Mutations at a nanobody interface with a methyltransferase type 11 domain-containing protein

The binder covered a surface where hydrophobic side chains from a strand, a loop and a helix lay beside several charged residues. That surface belonged to a methyltransferase type 11 domain-containing protein from the TACK group, and the binder was a nanobody (VHH). All structures and binding effects described here were computed and await experimental confirmation.

Target sequence: MCNIAVIEFFHHYAEVDEFKDKVVLEIGSKYVNGSVRPFIEKFLKPKLYIGIDLEPGLYVDIVTTAEAATNIFGVNRFDVVISTEVIEHVYDWQRVINAIKEVLKPGGYIYI

Starting nanobody: EVQLVESGGGLVQAGGSLRLSCVASGITISSDRLAWYRQPPGNERDWVATIKNDASISADSVKGRFTVSRDNAKNTLYLQMNSLEPEDTATYYCWDQNNVIWGQGTLVTVSS

Predicted complex (target, then binder):
Amino acid sequence: MCNIAVIEFFHHYAEVDEFKDKVVLEIGSKYVNGSVRPFIEKFLKPKLYIGIDLEPGLYVDIVTTAEAATNIFGVNRFDVVISTEVIEHVYDWQRVINAIKEVLKPGGYIYI
Amino acid sequence: EVQLVESGGGLVQAGGSLRLSCVASGITISSDRLAWYRQPPGNERDWVATIKNDASISADSVKGRFTVSRDNAKNTLYLQMNSLEPEDTATYYCWDQNNVIWGQGTLVTVSS
Repeated sequence: MCNIAVIEFFHHYAEVDEFKDKVVLEIGSKYVNGSVRPFIEKFLKPKLYIGIDLEPGLYVDIVTTAEAATNIFGVNRFDVVISTEVIEHVYDWQRVINAIKEVLKPGGYIYI
Repeated sequence: EVQLVESGGGLVQAGGSLRLSCVASGITISSDRLAWYRQPPGNERDWVATIKNDASISADSVKGRFTVSRDNAKNTLYLQMNSLEPEDTATYYCWDQNNVIWGQGTLVTVSS
């Protein structure tokens, strides 16, 4: 779930050079009540945007778990990882954090 | 009628190469987010690669061996598969995420 405060945060604080021509992964990407993806894709112009979630739905490119991200994508694959409101809902949040660190390129950005 | 039709599958020896084609009819796929998935015998459908415009990402298990591309003039998505392994044996499906349609699949069998 992505509430309006998270969307407003991206509108106000996300920088073009953090996203332009970058490869982006969003964990917990399924649309429920809002999404940062339309703003990011339209205005910040990433090279490629991939969303993952446990369930199929709008803005879910691949149905999988956050913990499986490293196994599916490999290490050092993304410039930016977005994981809003996911960690507080998972039993083993440390495995999620480890997967995020592994798939993220050195010098990449994390939005949690 | 709107459909995606895969072709190019078959029996190949390990180390060999195949190129799969996915021809779209009834829609234009030139700017769509497109993907290849595969379903090994007795297993669930796994993501293989995604392409949007000229940017792509592939699963770690096929990285460096498989290349996704498209020819907009032919309204066709391709998967070039090199250095094939028996573990690549599967039915391969193309997926148009924008139109939410799957192809019927093409079987690839890689023998030792």

Numbering ran sequentially along each chain, without an antibody scheme. In the starting model, binder W47, T50 and I57 lay against a hydrophobic patch formed by target L48, I50, I62, I72 and F73, while binder R33, Y37 and Q97 converged on target D61. Each mutant was made from the running best, initially the starting nanobody.

The first mutant changed S to Y at position 58 in CDR2, where the serine had made a backbone hydrogen bond to target R77. The calculation strongly disfavored it. No reliable binding pose emerged, possibly because the ring did not fit the starting arrangement of CDR2.

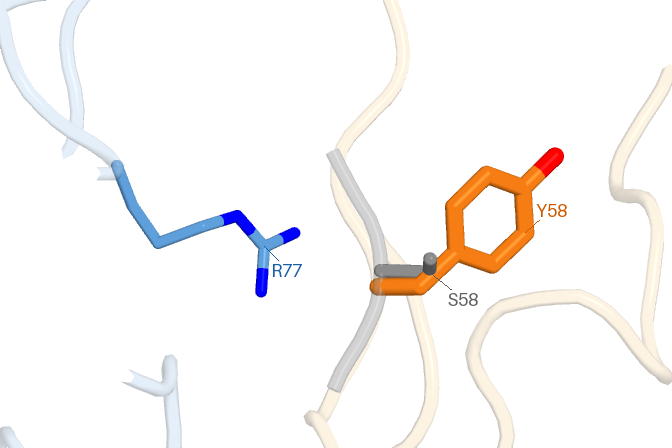
S to Y at position 58 is shown with target R77, with the old side chain in gray, the new in orange and the target in blue. Throughout, dashed lines are the polar contacts of just the one model drawn; some don't hold up in repeat predictions, and the text doesn't count them.

The next mutant combined R to S at position 33 in CDR1 with I to V at position 57 in CDR2. Although near the like-charged target R37, the arginine had formed salt bridges with target E41 and D61 and a hydrogen bond to the Y49 backbone. The isoleucine had rested on target L48, I50, R77 and F78. The pair was predicted to diminish binding greatly. The nanobody could not be placed reliably, and lost charge pairing, reduced packing or both could have been responsible.

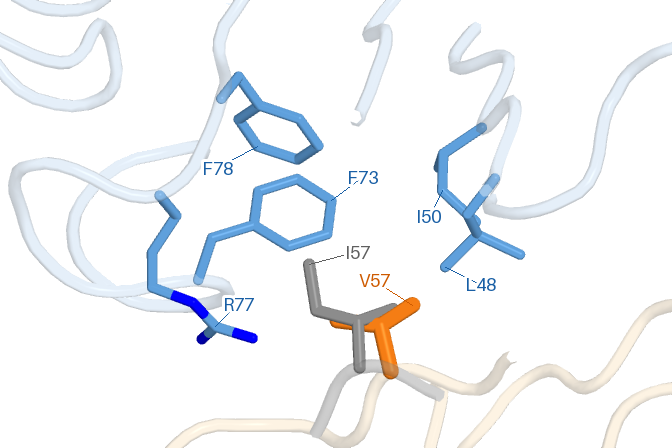
I to V at position 57 is shown with target L48, I50, F73, R77 and F78.

Another mutant carried I to Y at position 57, S to Y at position 58 and Q to I at position 97 in CDR3. The first two residues had met the patch and target R77, and the glutamine had hydrogen-bonded to target D61. This combination was heavily disfavored by the calculation. With no dependable pose, the effect of the added rings could not be separated from that of the lost amide.

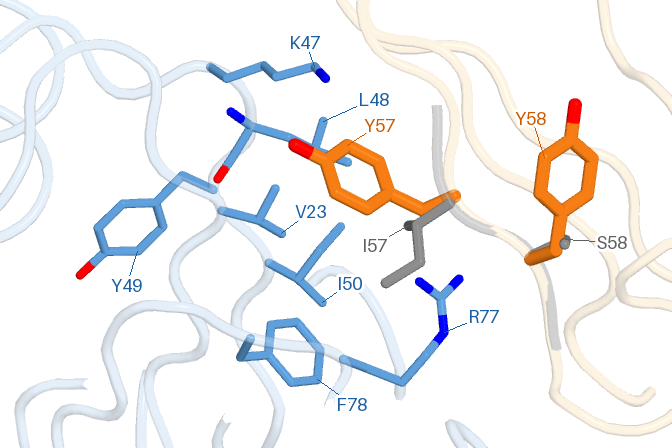
I to Y at position 57 and S to Y at position 58 are shown with target residues including L48, I50, R77 and F78.

R to W at position 33 replaced the arginine that paired with target E41 and D61. A large drop in binding was predicted, and the pose was uncertain. A bulky, neutral indole cannot form salt bridges, which probably made it a poor partner for these carboxylates.

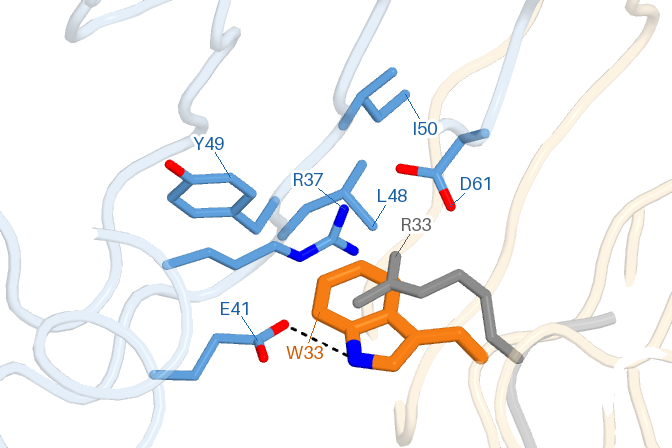
R to W at position 33 is shown with target residues including R37, E41, Y49 and D61.

I to T at position 57 altered the side chain lying on target L48, I50, R77 and F78. It was predicted to diminish binding sharply. No convincing complex resulted, plausibly because threonine offered less nonpolar surface and brought a hydroxyl to a largely hydrophobic site.

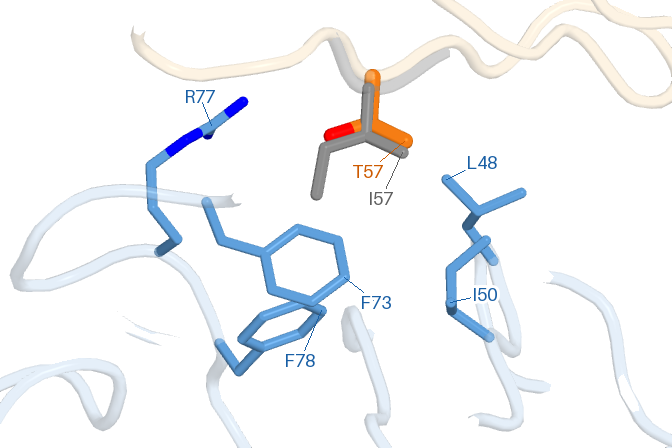
I to T at position 57 is shown with target L48, I50, F73, R77 and F78.

I to V at position 57, now alone, shortened the same side chain by one carbon. The calculation strongly disfavored it and gave no reliable pose. Because valine is also hydrophobic, the site appeared to need size as well as nonpolar character.

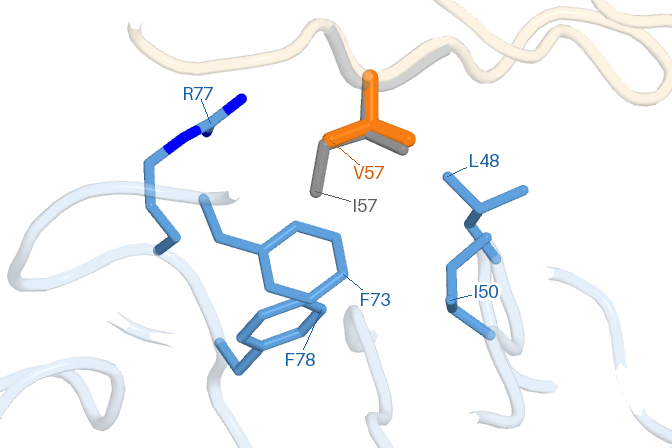
I to V at position 57 is shown among target L48, I50, F73, R77 and F78.

A CDR2 mutant combined K to I at position 52, A to L at position 55 and S to Y at position 58. The lysine had only grazed target L48, the alanine had touched target K47, and the serine had bonded to target R77. Together the mutations were predicted to boost binding, and this mutant became the running best. The pose shifted, with binder I52 against target D61, L55 against target L48 and Y58 just brushing target I72. Binder T50 left target I50 and took over from Y37 in bonding to the target D61 backbone. Binder Y37 and I57 gained contacts with target V63 and I62, respectively, while W47 lost target F73. The added hydrophobic side chains may have supported a placement that tolerated Y58, although no single mutation could be credited.

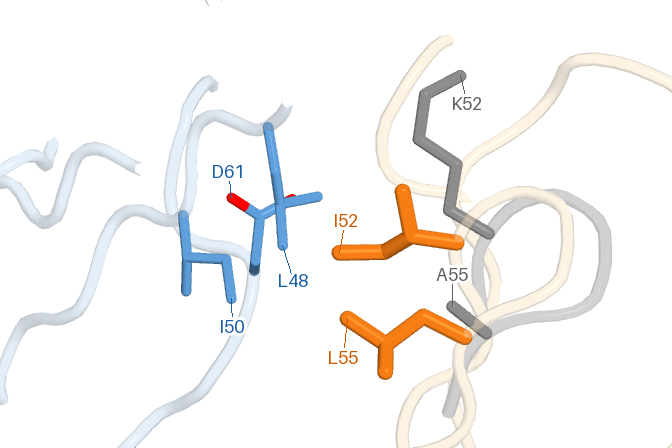
A to L at position 55 and K to I at position 52 are shown with target L48, I50 and D61.

R to A at position 33 was then paired with T to E at position 50. The arginine had held its salt bridges to target E41 and D61, and the threonine had bonded to the D61 backbone. Predicted binding was greatly diminished, with no trustworthy pose. Removing a positive charge and adding a negative one near target D61 probably made the electrostatics unfavorable.

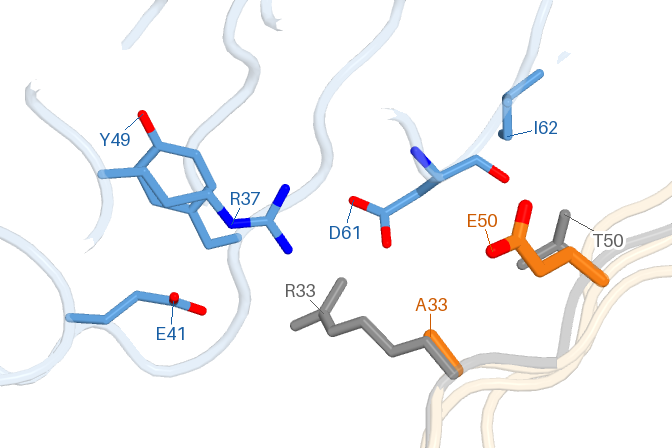
R to A at position 33 and T to E at position 50 are shown with target R37, E41, Y49, D61 and I62.

I to Y at position 57 replaced a side chain that now lay on target I62 and F73. The calculation favored this mutant, which became the running best. The tyrosine kept both contacts and added target I50 and I72. Elsewhere, binder I52 reached target I50, D60 hydrogen-bonded to target N71, and Q97 met target L58. The ring probably covered the patch more fully. Its earlier appearance in a disfavored mutant suggested that the benefit depended on the pose or the accompanying mutations.

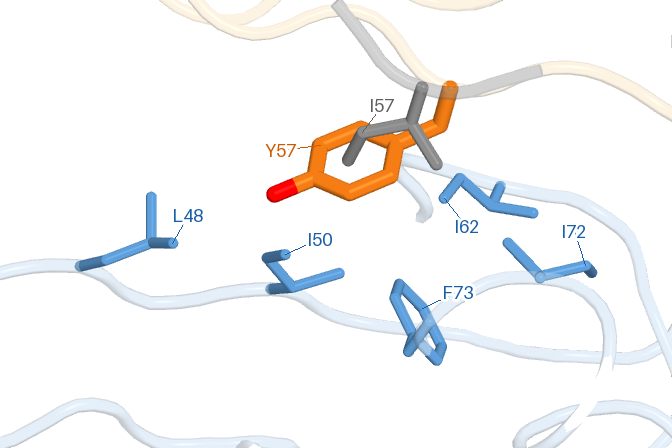
I to Y at position 57 is shown with target L48, I50, I62, I72 and F73.

L to R at position 55 changed the residue resting on target L48. It was predicted to diminish binding. The arginine still touched L48 but came close to target K47, and the bond from binder D60 to target N71 disappeared. Repulsion between the positive charges was a likely cause.

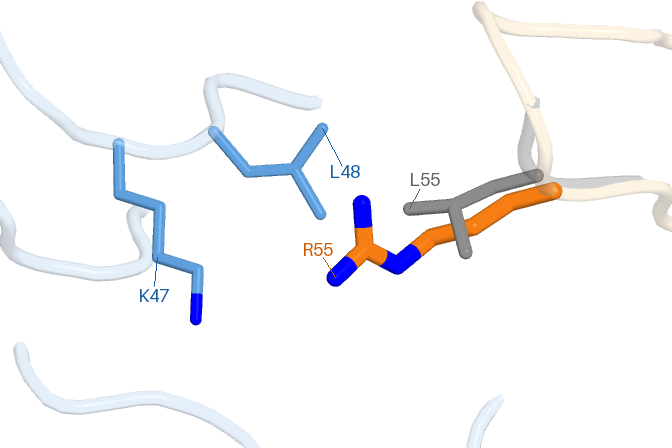
L to R at position 55 is shown with target K47 and L48.

Y to I at position 57 was combined with W to D at position 95 in CDR3. The tyrosine had spanned the patch, and the tryptophan had lain on target P56 and G57. The calculation disfavored the pair by a wide margin and left the pose unresolved. Reduced coverage of the patch probably contributed, and the new charge may have added a penalty.

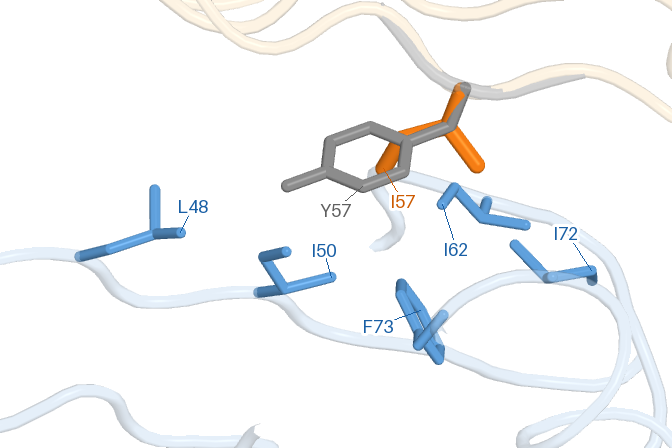
Y to I at position 57 is shown with target L48, I50, I62, I72 and F73.

The following mutant carried L to S at position 55, Y to W at position 58 and Q to W at position 97. The leucine had contacted target L48, and the tyrosine had skimmed target I72. The glutamine had lain along target L58, Y59 and V60, hydrogen-bonding to the latter two backbones and to D61. A steep loss of binding was predicted. No pose was reliable enough to show whether lost contacts or added bulk mattered more.

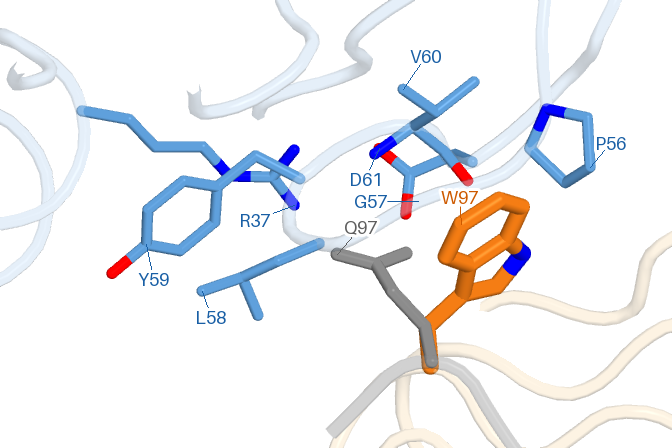
Q to W at position 97 is shown with target R37 and the loop from P56 to D61.

R to G at position 33 came with Y to W at position 58 and V to I at position 100. The arginine had engaged target D61 and the Y49 backbone, the tyrosine had grazed target I72, and the valine had touched target L58. This mutant was disfavored by the calculation. G33 made no stable contact, W58 remained marginal, and I100 added target G57. Binder I52 replaced L55 on target L48, N53 bonded to the target K47 backbone, and Q97 lost target L58. The missing salt bridge may have outweighed the new contacts.

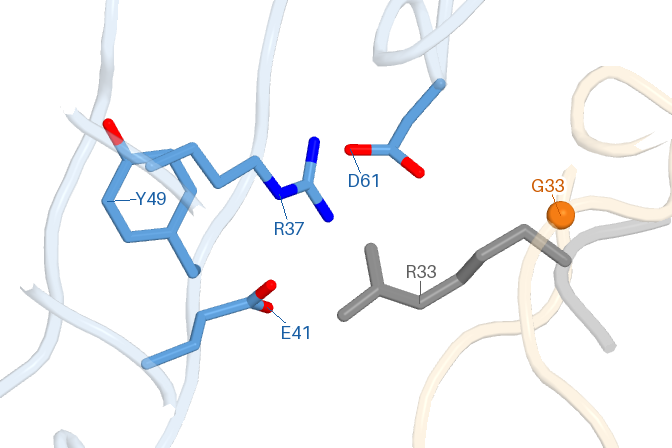
R to G at position 33 is shown with target R37, E41, Y49 and D61.

T to D at position 28 in CDR1 was paired with Q to L at position 97. The threonine had made no lasting contact, whereas the glutamine had bonded to target Y59, V60 and D61. Predicted binding was essentially unchanged, and the running best was retained. D28 stayed off the interface, and L97 rested against target D61. The glutamine's hydrogen bonds apparently offered little net advantage, perhaps because burying an amide costs it contact with water.

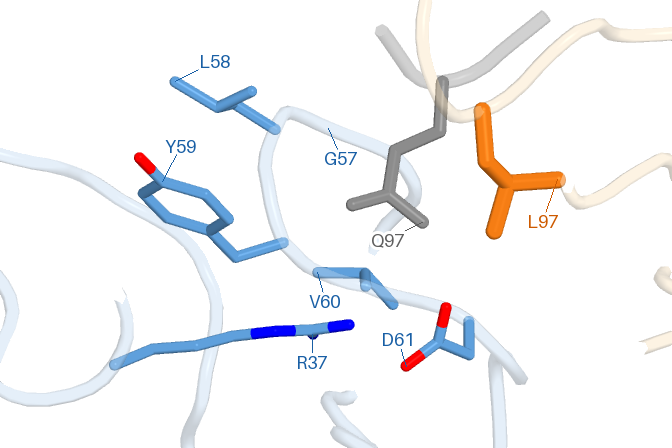
Q to L at position 97 is shown with target R37 and the loop from G57 to D61.

A related mutant combined T to D at position 28, S to D at position 31 and Q to L at position 97. Of the old residues, only the glutamine had consistently touched the target, from L58 to D61. The calculation neither favored nor disfavored this mutant, and it was not carried forward. L97 again met target D61, and neither aspartate engaged the target, which probably explained why their charges were tolerated.

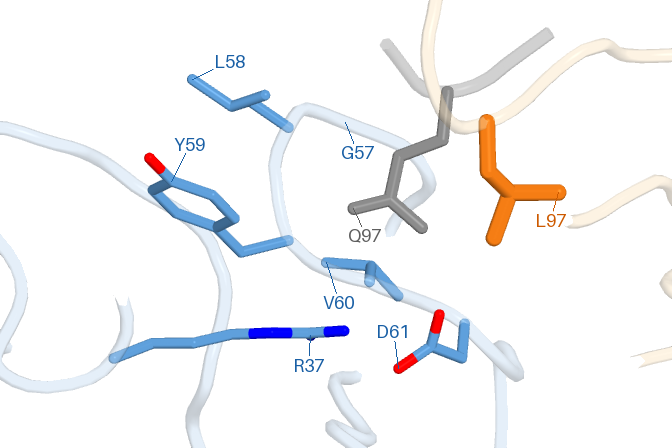
Q to L at position 97 is shown beside target R37, G57, L58, Y59, V60 and D61.

W to L at position 95 was paired with Q to L at position 97, replacing residues that had together lined the target loop from P56 to D61. The pair was predicted to boost binding and became the running best. L95 made no persistent contact, and L97 lay against target D61, so the contacts did not explain the gain. The neutral mutants containing L97 pointed toward position 95, but L95 was never tested alone.

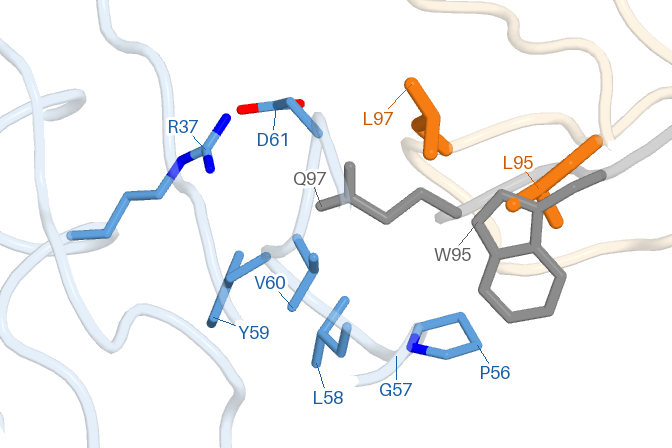
Q to L at position 97 and W to L at position 95 are shown with target R37 and the loop from P56 to D61.

This mutant was the best design overall, carrying I52, L55, Y57, Y58, L95 and L97. It was predicted to bind far better than the starting nanobody, with moderate confidence in the modelled interface.

Final nanobody: EVQLVESGGGLVQAGGSLRLSCVASGITISSDRLAWYRQPPGNERDWVATIINDLSYYADSVKGRFTVSRDNAKNTLYLQMNSLEPEDTATYYCLDLNNVIWGQGTLVTVSS

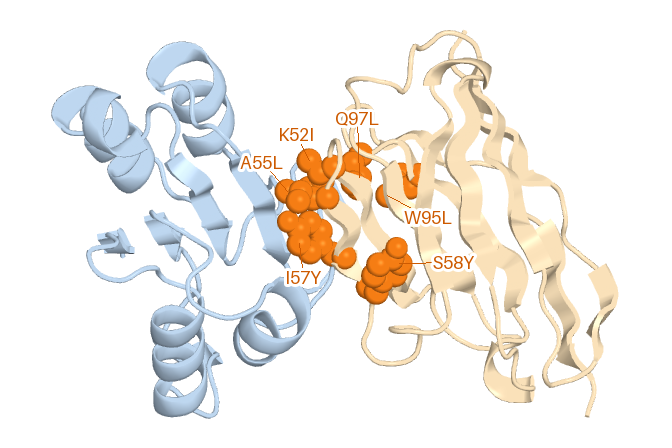
The final complex is shown with the target in pale blue, the binder in pale orange and the side chains that differ from the start as orange spheres.

Overall, the predictions favored a hydrophobic CDR2 face beside a positive anchor. In the shifted pose, binder Y57 spread over target I50, I62, I72 and F73, flanked by aliphatic I52 and L55 and framework W47. Binder R33 paired with target E41 and D61, while the small, polar T50 bonded to the D61 backbone. In CDR3, leucines at positions 95 and 97 were favored together, and hydrogen bonds from position 97 appeared dispensable. The predictions argued against replacing R33, shrinking position 57 or placing a positive charge at position 55 near target K47. Acidic residues at positions 50 and 95 and tryptophan at 58 and 97 also appeared only in disfavored mutants, although always alongside other mutations.